# Side-chain swaps in a minibinder against a DUF3253 domain

This site on a DUF3253 domain-containing protein from leotiomyceta is rich in arginine, yet also presents a glutamate, a tryptophan and a loop containing glycine and proline. A binder must accommodate the charges while fitting against nonpolar surfaces and exposed backbone. All structures and outcomes here are computed rather than measured, so the effects on binding may be mistaken.

Target sequence: MPLTDPQRPIVLAHTQRLLSTRDYPKTICPSEVARAFSAAELQMLNARSWRDAMEHVREVLWELREEGKVEILQRGEVLGDDVGLGDVRGPIRVRGKKED

Starting binder sequence: SEEEIERAKKIAEGFYDKFEKAKSLEEVKKVFKELLKAMGKPDKAEKAFEALKKGYPTKDEAVDAILQYMNNVEDFLEFLAKFN

A model of the two together, with the target as the first chain:
């Protein structure tokens, strides 16, 4: 189910906070974001556990990539722009874009 | 198949805690071998772990990658199908 207006800021805030803890080119894992949710936040996200919230996190990550704010990687390489959320297979990692 | 996917999901649920508690890459490999044996795929364990380690060489990276596969068993089964 798509993120609602109240749900999106929850996911975004944890994602941005964790990204800020890693200097380029270091990465984070989506599960680090999901594990940061409190019990109240998980309830707001309609998630029984951090595992249920993983899809919400991945949705925000693809939105941030489309906005030019992050890179998504697999096996140490930046994922091609043509690979959408529905196309990607296997584990990913994420980092902020290099500042000019 | 949907039956294989559901069986894999059930099996995977029993391994999250073990992966989260692993303290070294050696322990991660041991737990990974146990998981694959439980899934009926012990023959694939060595090659699959080596492929995983190539892209995710530290203990934390390997655990995170395995947890992501366990959270999407369709992707996991497809990955494992590459190894004979």
């Amino acid at each position: 189910m798509p993120l609602t207006d109240p749900q999106r800021p929850i996911v975004l805030a944890h994602t941005q906070r964790l990204l800020s803890t890693r200097d380029y080119p270091k990465t984070i894992c989506p599960s680090e974001v999901a594990r940061a949710f409190s019990a109240a936040e998980l309830q707001m996200l309609n998630a029984r556990s951090w595992r249920d919230a993983m899809e919400h996190v991945r949705e925000v990550l693809w939105e941030l990539r489309e906005e030019g704010k992050v890179e998504i990687l697999q096996r140490g390489e930046v994922l091609g722009d043509d690979v959408g959320l529905g196309d990607v297979r296997g584990p990913i990692r994420v980092r902020g874009k290099k500042e000019d | 198949s949907e039956e294989e996917i559901e069986r894999a999901k059930k099996i995977a649920e029993g391994f999250y805690d073990k992966f989260e508690k692993a303290k070294s890459l050696e322990e991660v490999k041991k737990v990974f071998k146990e998981l694959l044996k439980a899934m009926g795929k012990p023959d694939k364990a060595e090659k699959a772990f080596e492929a995983l380690k190539k892209g995710y060489p530290t203990k934390d990276e390997a655990v995170d990658a395995i947890l992501q596969y366990m959270n999407n068993v369709e992707d996991f089964l497809e990955f494992l199908a590459k190894f004979n």

Each design is compared with its parent, the best design up to that point, which is initially the starting binder.

## Y16R

Binder Y16, in helix 1, rests against target R51. Swapping it for arginine is predicted to be damaging. R16 still reaches R51 but brings a positive charge beside it, and the hydrogen bond from binder N71 to the R51 backbone and the salt bridge from binder D75 to target R89 are lost. Charge repulsion probably contributes, and the swap is dropped.

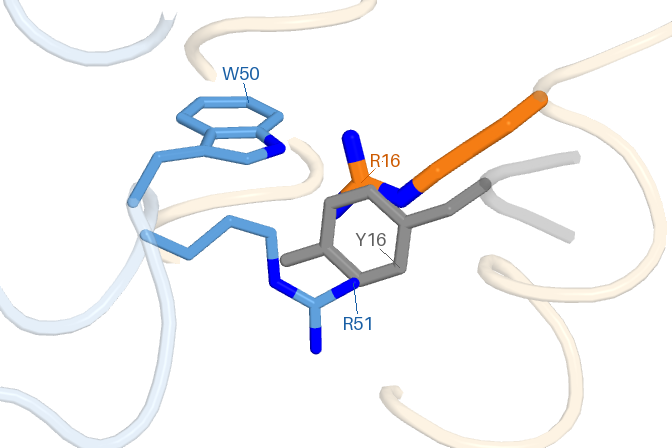
Y16R beside target W50 and R51, with the old side chain in gray, the new one in orange and target residues in blue. Dashes in these pictures mark polar contacts in a single prediction; the discussion ignores those that don't recur across predictions.

## Y56F

Binder Y56 sits in a loop, lies against target R75, P91 and R93, and hydrogen bonds to the backbones of R75 and P91. With phenylalanine here, the design is predicted to bind worse. The ring stays on P91 and R93, but both hydrogen bonds and the R75 contact disappear. The missing hydroxyl is the likely cause, and Y56 stays.

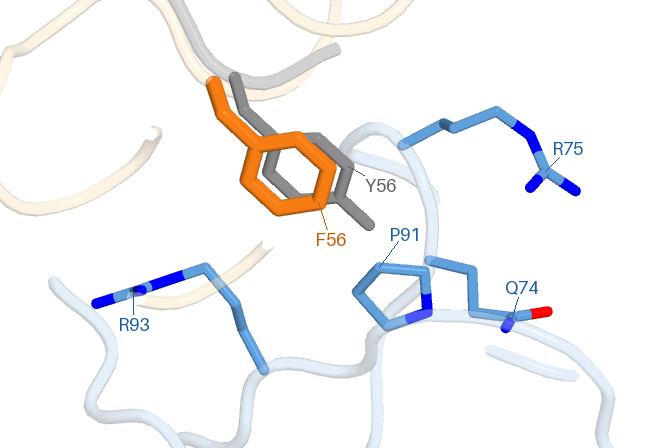
Y56F with target Q74, R75, P91 and R93.

## D64I

In helix 4, binder D64 touches target C29 and forms a salt bridge with R93, while lying near the like-charged E32. Isoleucine is expected to reduce affinity sharply. No reliable binding arrangement emerges, so new contacts cannot be read. A branched hydrocarbon cannot pair with R93, which may explain the result. The parent stands.

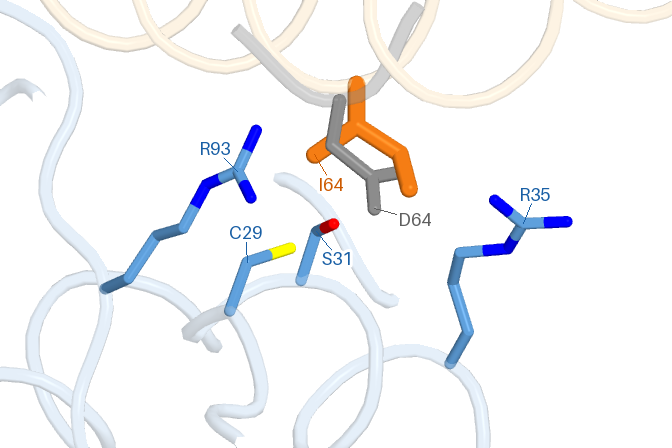
D64I with target C29, S31, R35 and R93.

## Y16F

This swap removes the hydroxyl from binder Y16, the ring lying on target R51. It is predicted to be tolerated, with little change either way. F16 keeps the contact, and binder N71 now also leans on R51. The ring seems sufficient in this parent, but the swap offers no gain and is not kept.

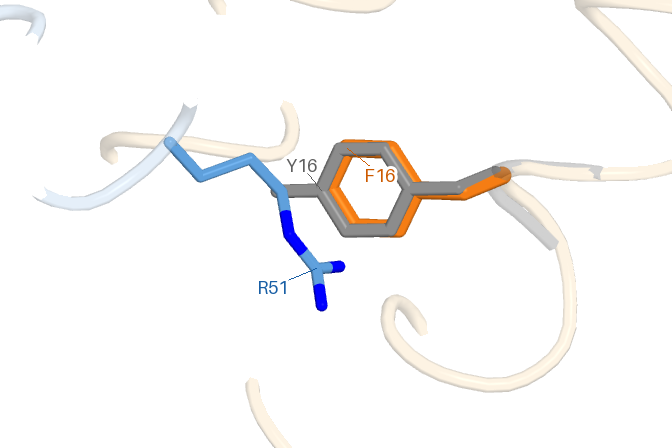
Y16F next to target R51.

## Y69S

Binder Y69, in helix 4, covers target G90 and P91. Shortening it to serine is expected to hurt. S69 only grazes P91, and although binder F76 and F79 gain contacts with this loop, binder Y56 loses its contact with R75 and its hydrogen bond to P91. The large ring probably helps seat the target loop for neighboring residues too, and it is retained.

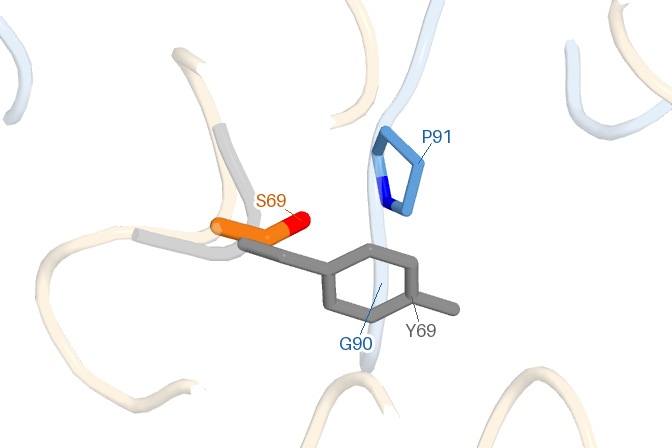
Y69S at target G90 and P91.

## A65L

The methyl group of binder A65, also in helix 4, meets target P91. Leucine in its place is predicted to be severely damaging. The model cannot place this binder on the target with confidence. Both residues are nonpolar, so lack of room is the likely problem, and alanine remains.

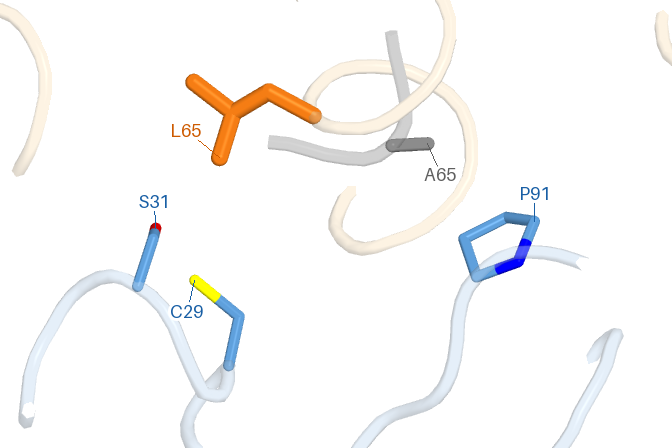
A65L with target C29, S31 and P91.

## D64Y

Tyrosine replaces binder D64, which contacts target C29 and pairs with R93. This design is predicted to bind far worse, and its position on the target is uncertain. Tyrosine can hydrogen bond, but it is neutral and much larger than aspartate, so it probably suits neither the charge nor the space. It is set aside.

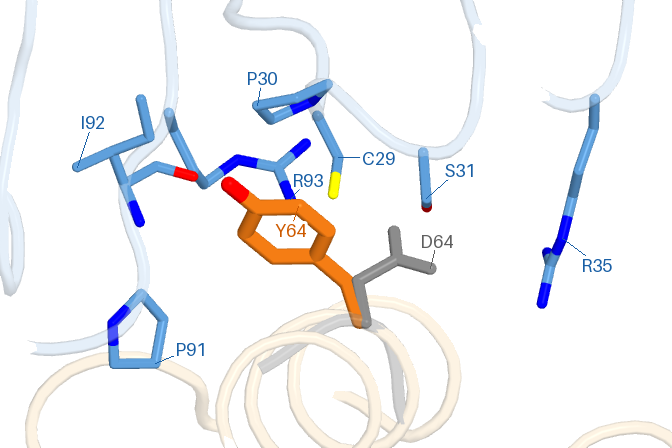
D64Y laid onto the parent's pose, near target C29, S31, R35, P91 and R93.

## D64F

Here phenylalanine takes the place of binder D64 beside target C29 and R93. The swap is expected to hurt greatly, and again no dependable complex results. Isoleucine, tyrosine and phenylalanine all remove the charge and add bulk, so the two effects cannot be separated. D64 is kept.

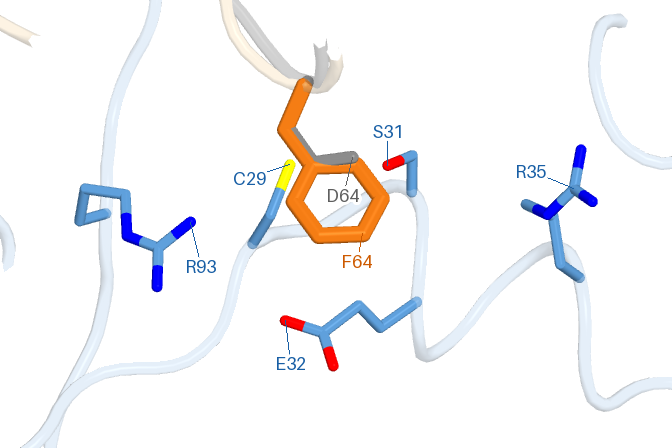
D64F among target C29, S31, E32, R35 and R93.

## Y16W

Tryptophan enlarges the ring at binder position 16, where tyrosine contacts target R51. The predicted effect on binding is essentially neutral. W16 touches target W50 as well as R51, without evident benefit. The position appears to accept aromatic rings of different sizes, and the parent is unchanged.

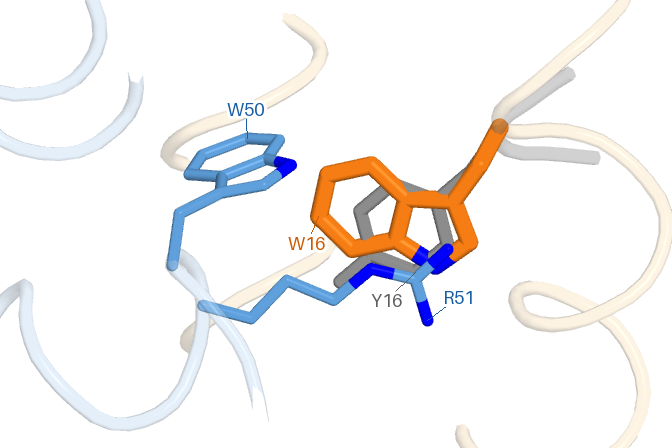
Y16W alongside target W50 and R51.

## D60K

Binder D60, in helix 4, has no lasting contact with the target. Reversing its charge with lysine is predicted to be advantageous. K60 forms a salt bridge with target E32, despite approaching target R22. Binder Y16 also gains contact with target W50, and binder N71 with target M54. Pairing with the acid on this largely basic surface probably outweighs the repulsion. This design becomes the parent.

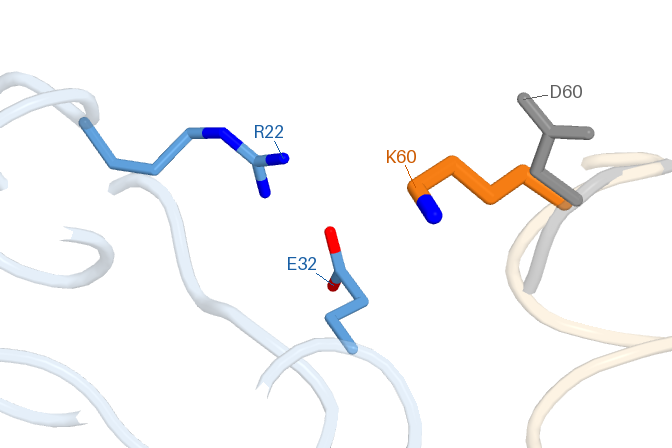
D60K with target R22 and E32.

## D75N

In helix 5, binder D75 lies against target R89, forms a salt bridge with it and hydrogen bonds to the G90 backbone. The swap to asparagine is expected to enhance affinity. N75 gives up the salt bridge but keeps the other interactions, and binder N71 gains a hydrogen bond to target R58. A neutral amide may cost less to shield from water against the target backbone. D75N is carried forward with D60K.

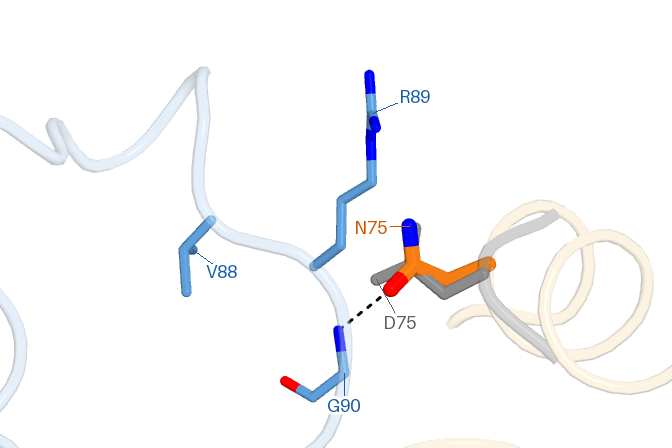
D75N beside target V88, R89 and G90.

## Y16F with D60K and D75N

In the current parent, binder Y16 contacts both target W50 and R51. Phenylalanine is now predicted to be damaging. F16 keeps both contacts, while binder N71 comes against R51 and loses its hydrogen bond to target R58. That indirect loss may be responsible, and it suggests that tolerance of a swap depends on the parent. Tyrosine stays.

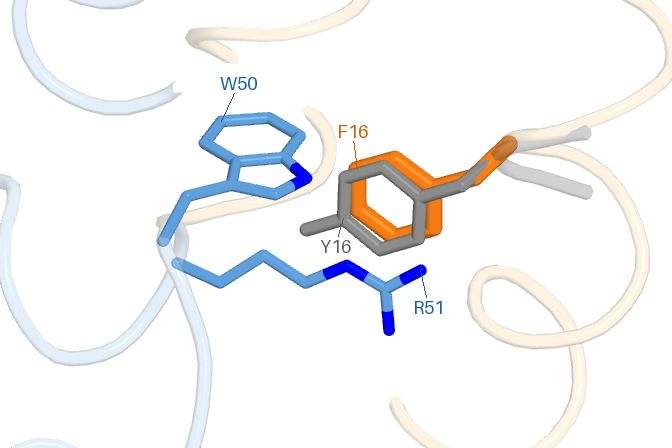
Y16F with target W50 and R51.

## K44L

Binder K44, in helix 3, makes no persistent contact with the target. Exchanging it for leucine is expected to reduce affinity. L44 makes none either, although binder Y56 loses its contact with target R93. The contacts do not explain how the effect travels, and the swap is discarded.

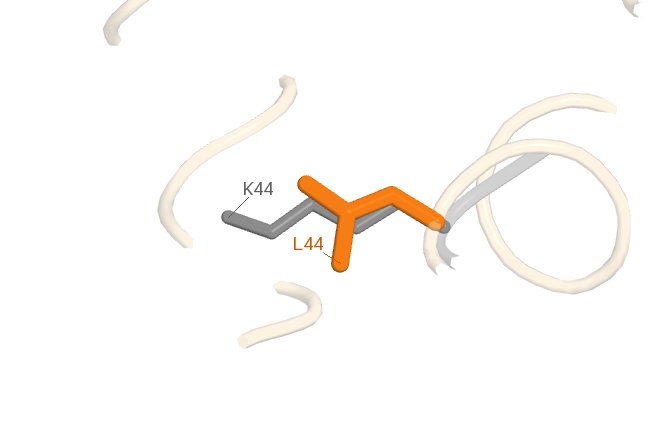
K44L, with no target residue close enough to draw.

## E13N, Y56F and E78R

Binder E13, in helix 1, forms a salt bridge with target R51. Binder Y56 hydrogen bonds to the target R75 and P91 backbones, and binder E78, in helix 5, brushes target R89. Swapping them for asparagine, phenylalanine and arginine, respectively, is predicted to be highly damaging. No trustworthy bound structure is obtained. The set removes the Y56 hydroxyl and adds net positive charge facing arginines, but the blame cannot be apportioned. None of these swaps is kept.

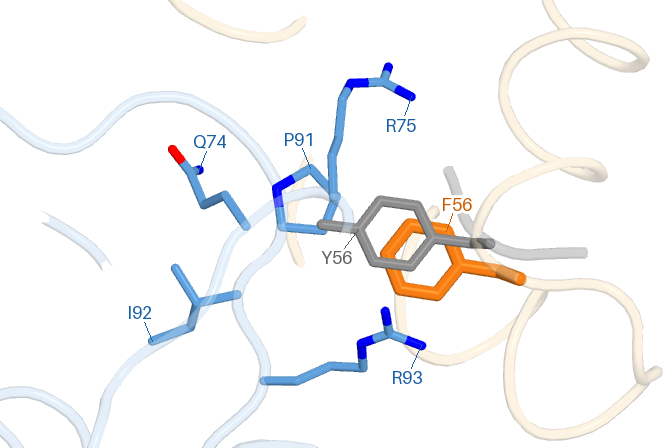
The Y56F swap of this design, with target Q74, R75, P91, I92 and R93.

## L52I

Binder L52, in helix 3, does not consistently touch the target. Its isomer isoleucine is expected to help. I52 also stays clear of the target, so the contacts offer no explanation, though a shift in the binder's own packing is possible. L52I joins D60K and D75N in the parent.

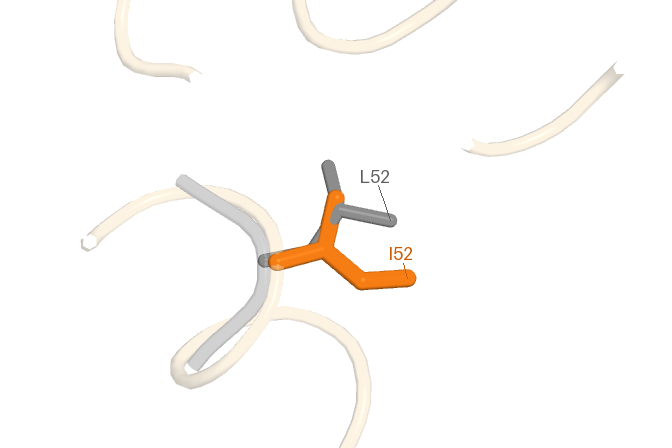
L52I, with no target residue within drawing range.

## Y56F with L52I, D60K and D75N

Binder Y56 still contacts target R75, P91 and R93 and hydrogen bonds to the backbones of the first two. With phenylalanine as the only swap, the design is predicted to bind much worse. As in the starting binder, F56 keeps only the contacts with P91 and R93. The repeated pattern points to the hydroxyl as an anchor, and Y56 is retained.

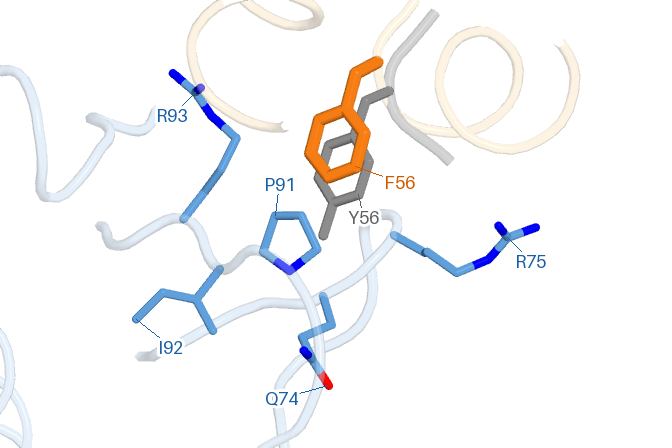
Y56F near target Q74, R75, P91, I92 and R93.

## E13K, E61L and L67E

Binder E13 pairs with target R51. In helix 4, binder E61 only skims target R93, and binder L67 lightly touches target R35 and W50. Swapping these for lysine, leucine and glutamate, respectively, is predicted to be advantageous. L61 settles against R93, and E67 forms a salt bridge with R35, while K13 trades its predecessor's salt bridge for a like charge near R51. The new helix 4 contacts may outweigh that cost, but no swap is tested alone. All three are kept.

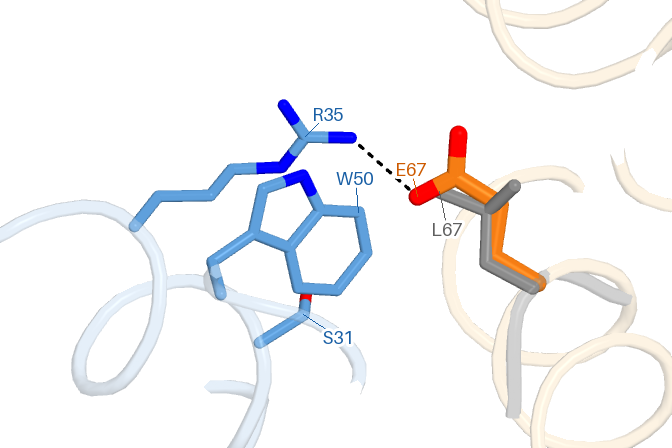
The L67E swap of this design, with target S31, R35 and W50.

## The best design and what this target favors

The best design carries E13K, L52I, D60K, E61L, L67E and D75N. It is predicted to bind far better than the starting binder, and its interface is modelled with confidence.

Final binder sequence: SEEEIERAKKIAKGFYDKFEKAKSLEEVKKVFKELLKAMGKPDKAEKAFEAIKKGYPTKKLAVDAIEQYMNNVENFLEFLAKFN

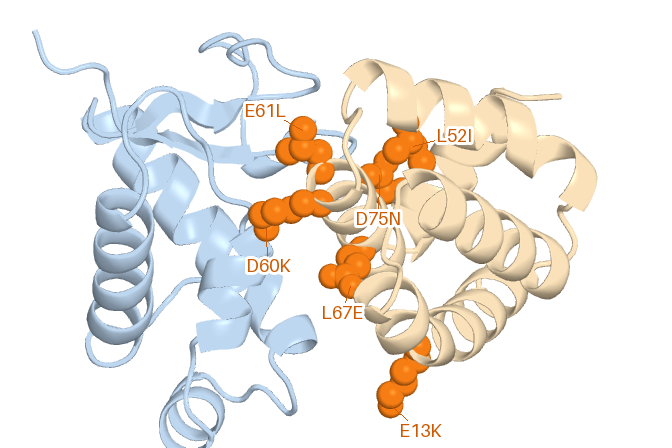
The final complex, with the target in pale blue, the binder in pale orange and the side chains that differ from the start as orange spheres.

The predictions favor a close fit around the target loop from R89 to I92. Binder Y56 supplies a ring and a hydroxyl that reaches the target backbone, A65 a small side chain against P91, and Y69 a broad surface over G90 and P91. Binder Q68 hydrogen bonds to the I92 backbone, though it is never varied. At binder position 75, a neutral amide is preferred to aspartate for meeting the G90 backbone.

Charge is best matched locally. The predictions favor the short acid D64 at target R93 and lysine at binder position 60 for target E32. In the best design, binder E20 and E67 also pair with target R35, binder E78 pairs with R89, and binder L61 lies against R93, although their separate contributions are unknown. Target W50 and R51 suit an aromatic residue at binder position 16, with tyrosine the safest choice, while binder N71 hydrogen bonds to the R51 backbone.

The predictions argue against bulky neutral residues at binder position 64, leucine at 65, serine at 69, arginine at 16 and loss of the Y56 hydroxyl. Away from the interface, they favor isoleucine over leucine at 52 and lysine over leucine at 44, for reasons the contacts leave open.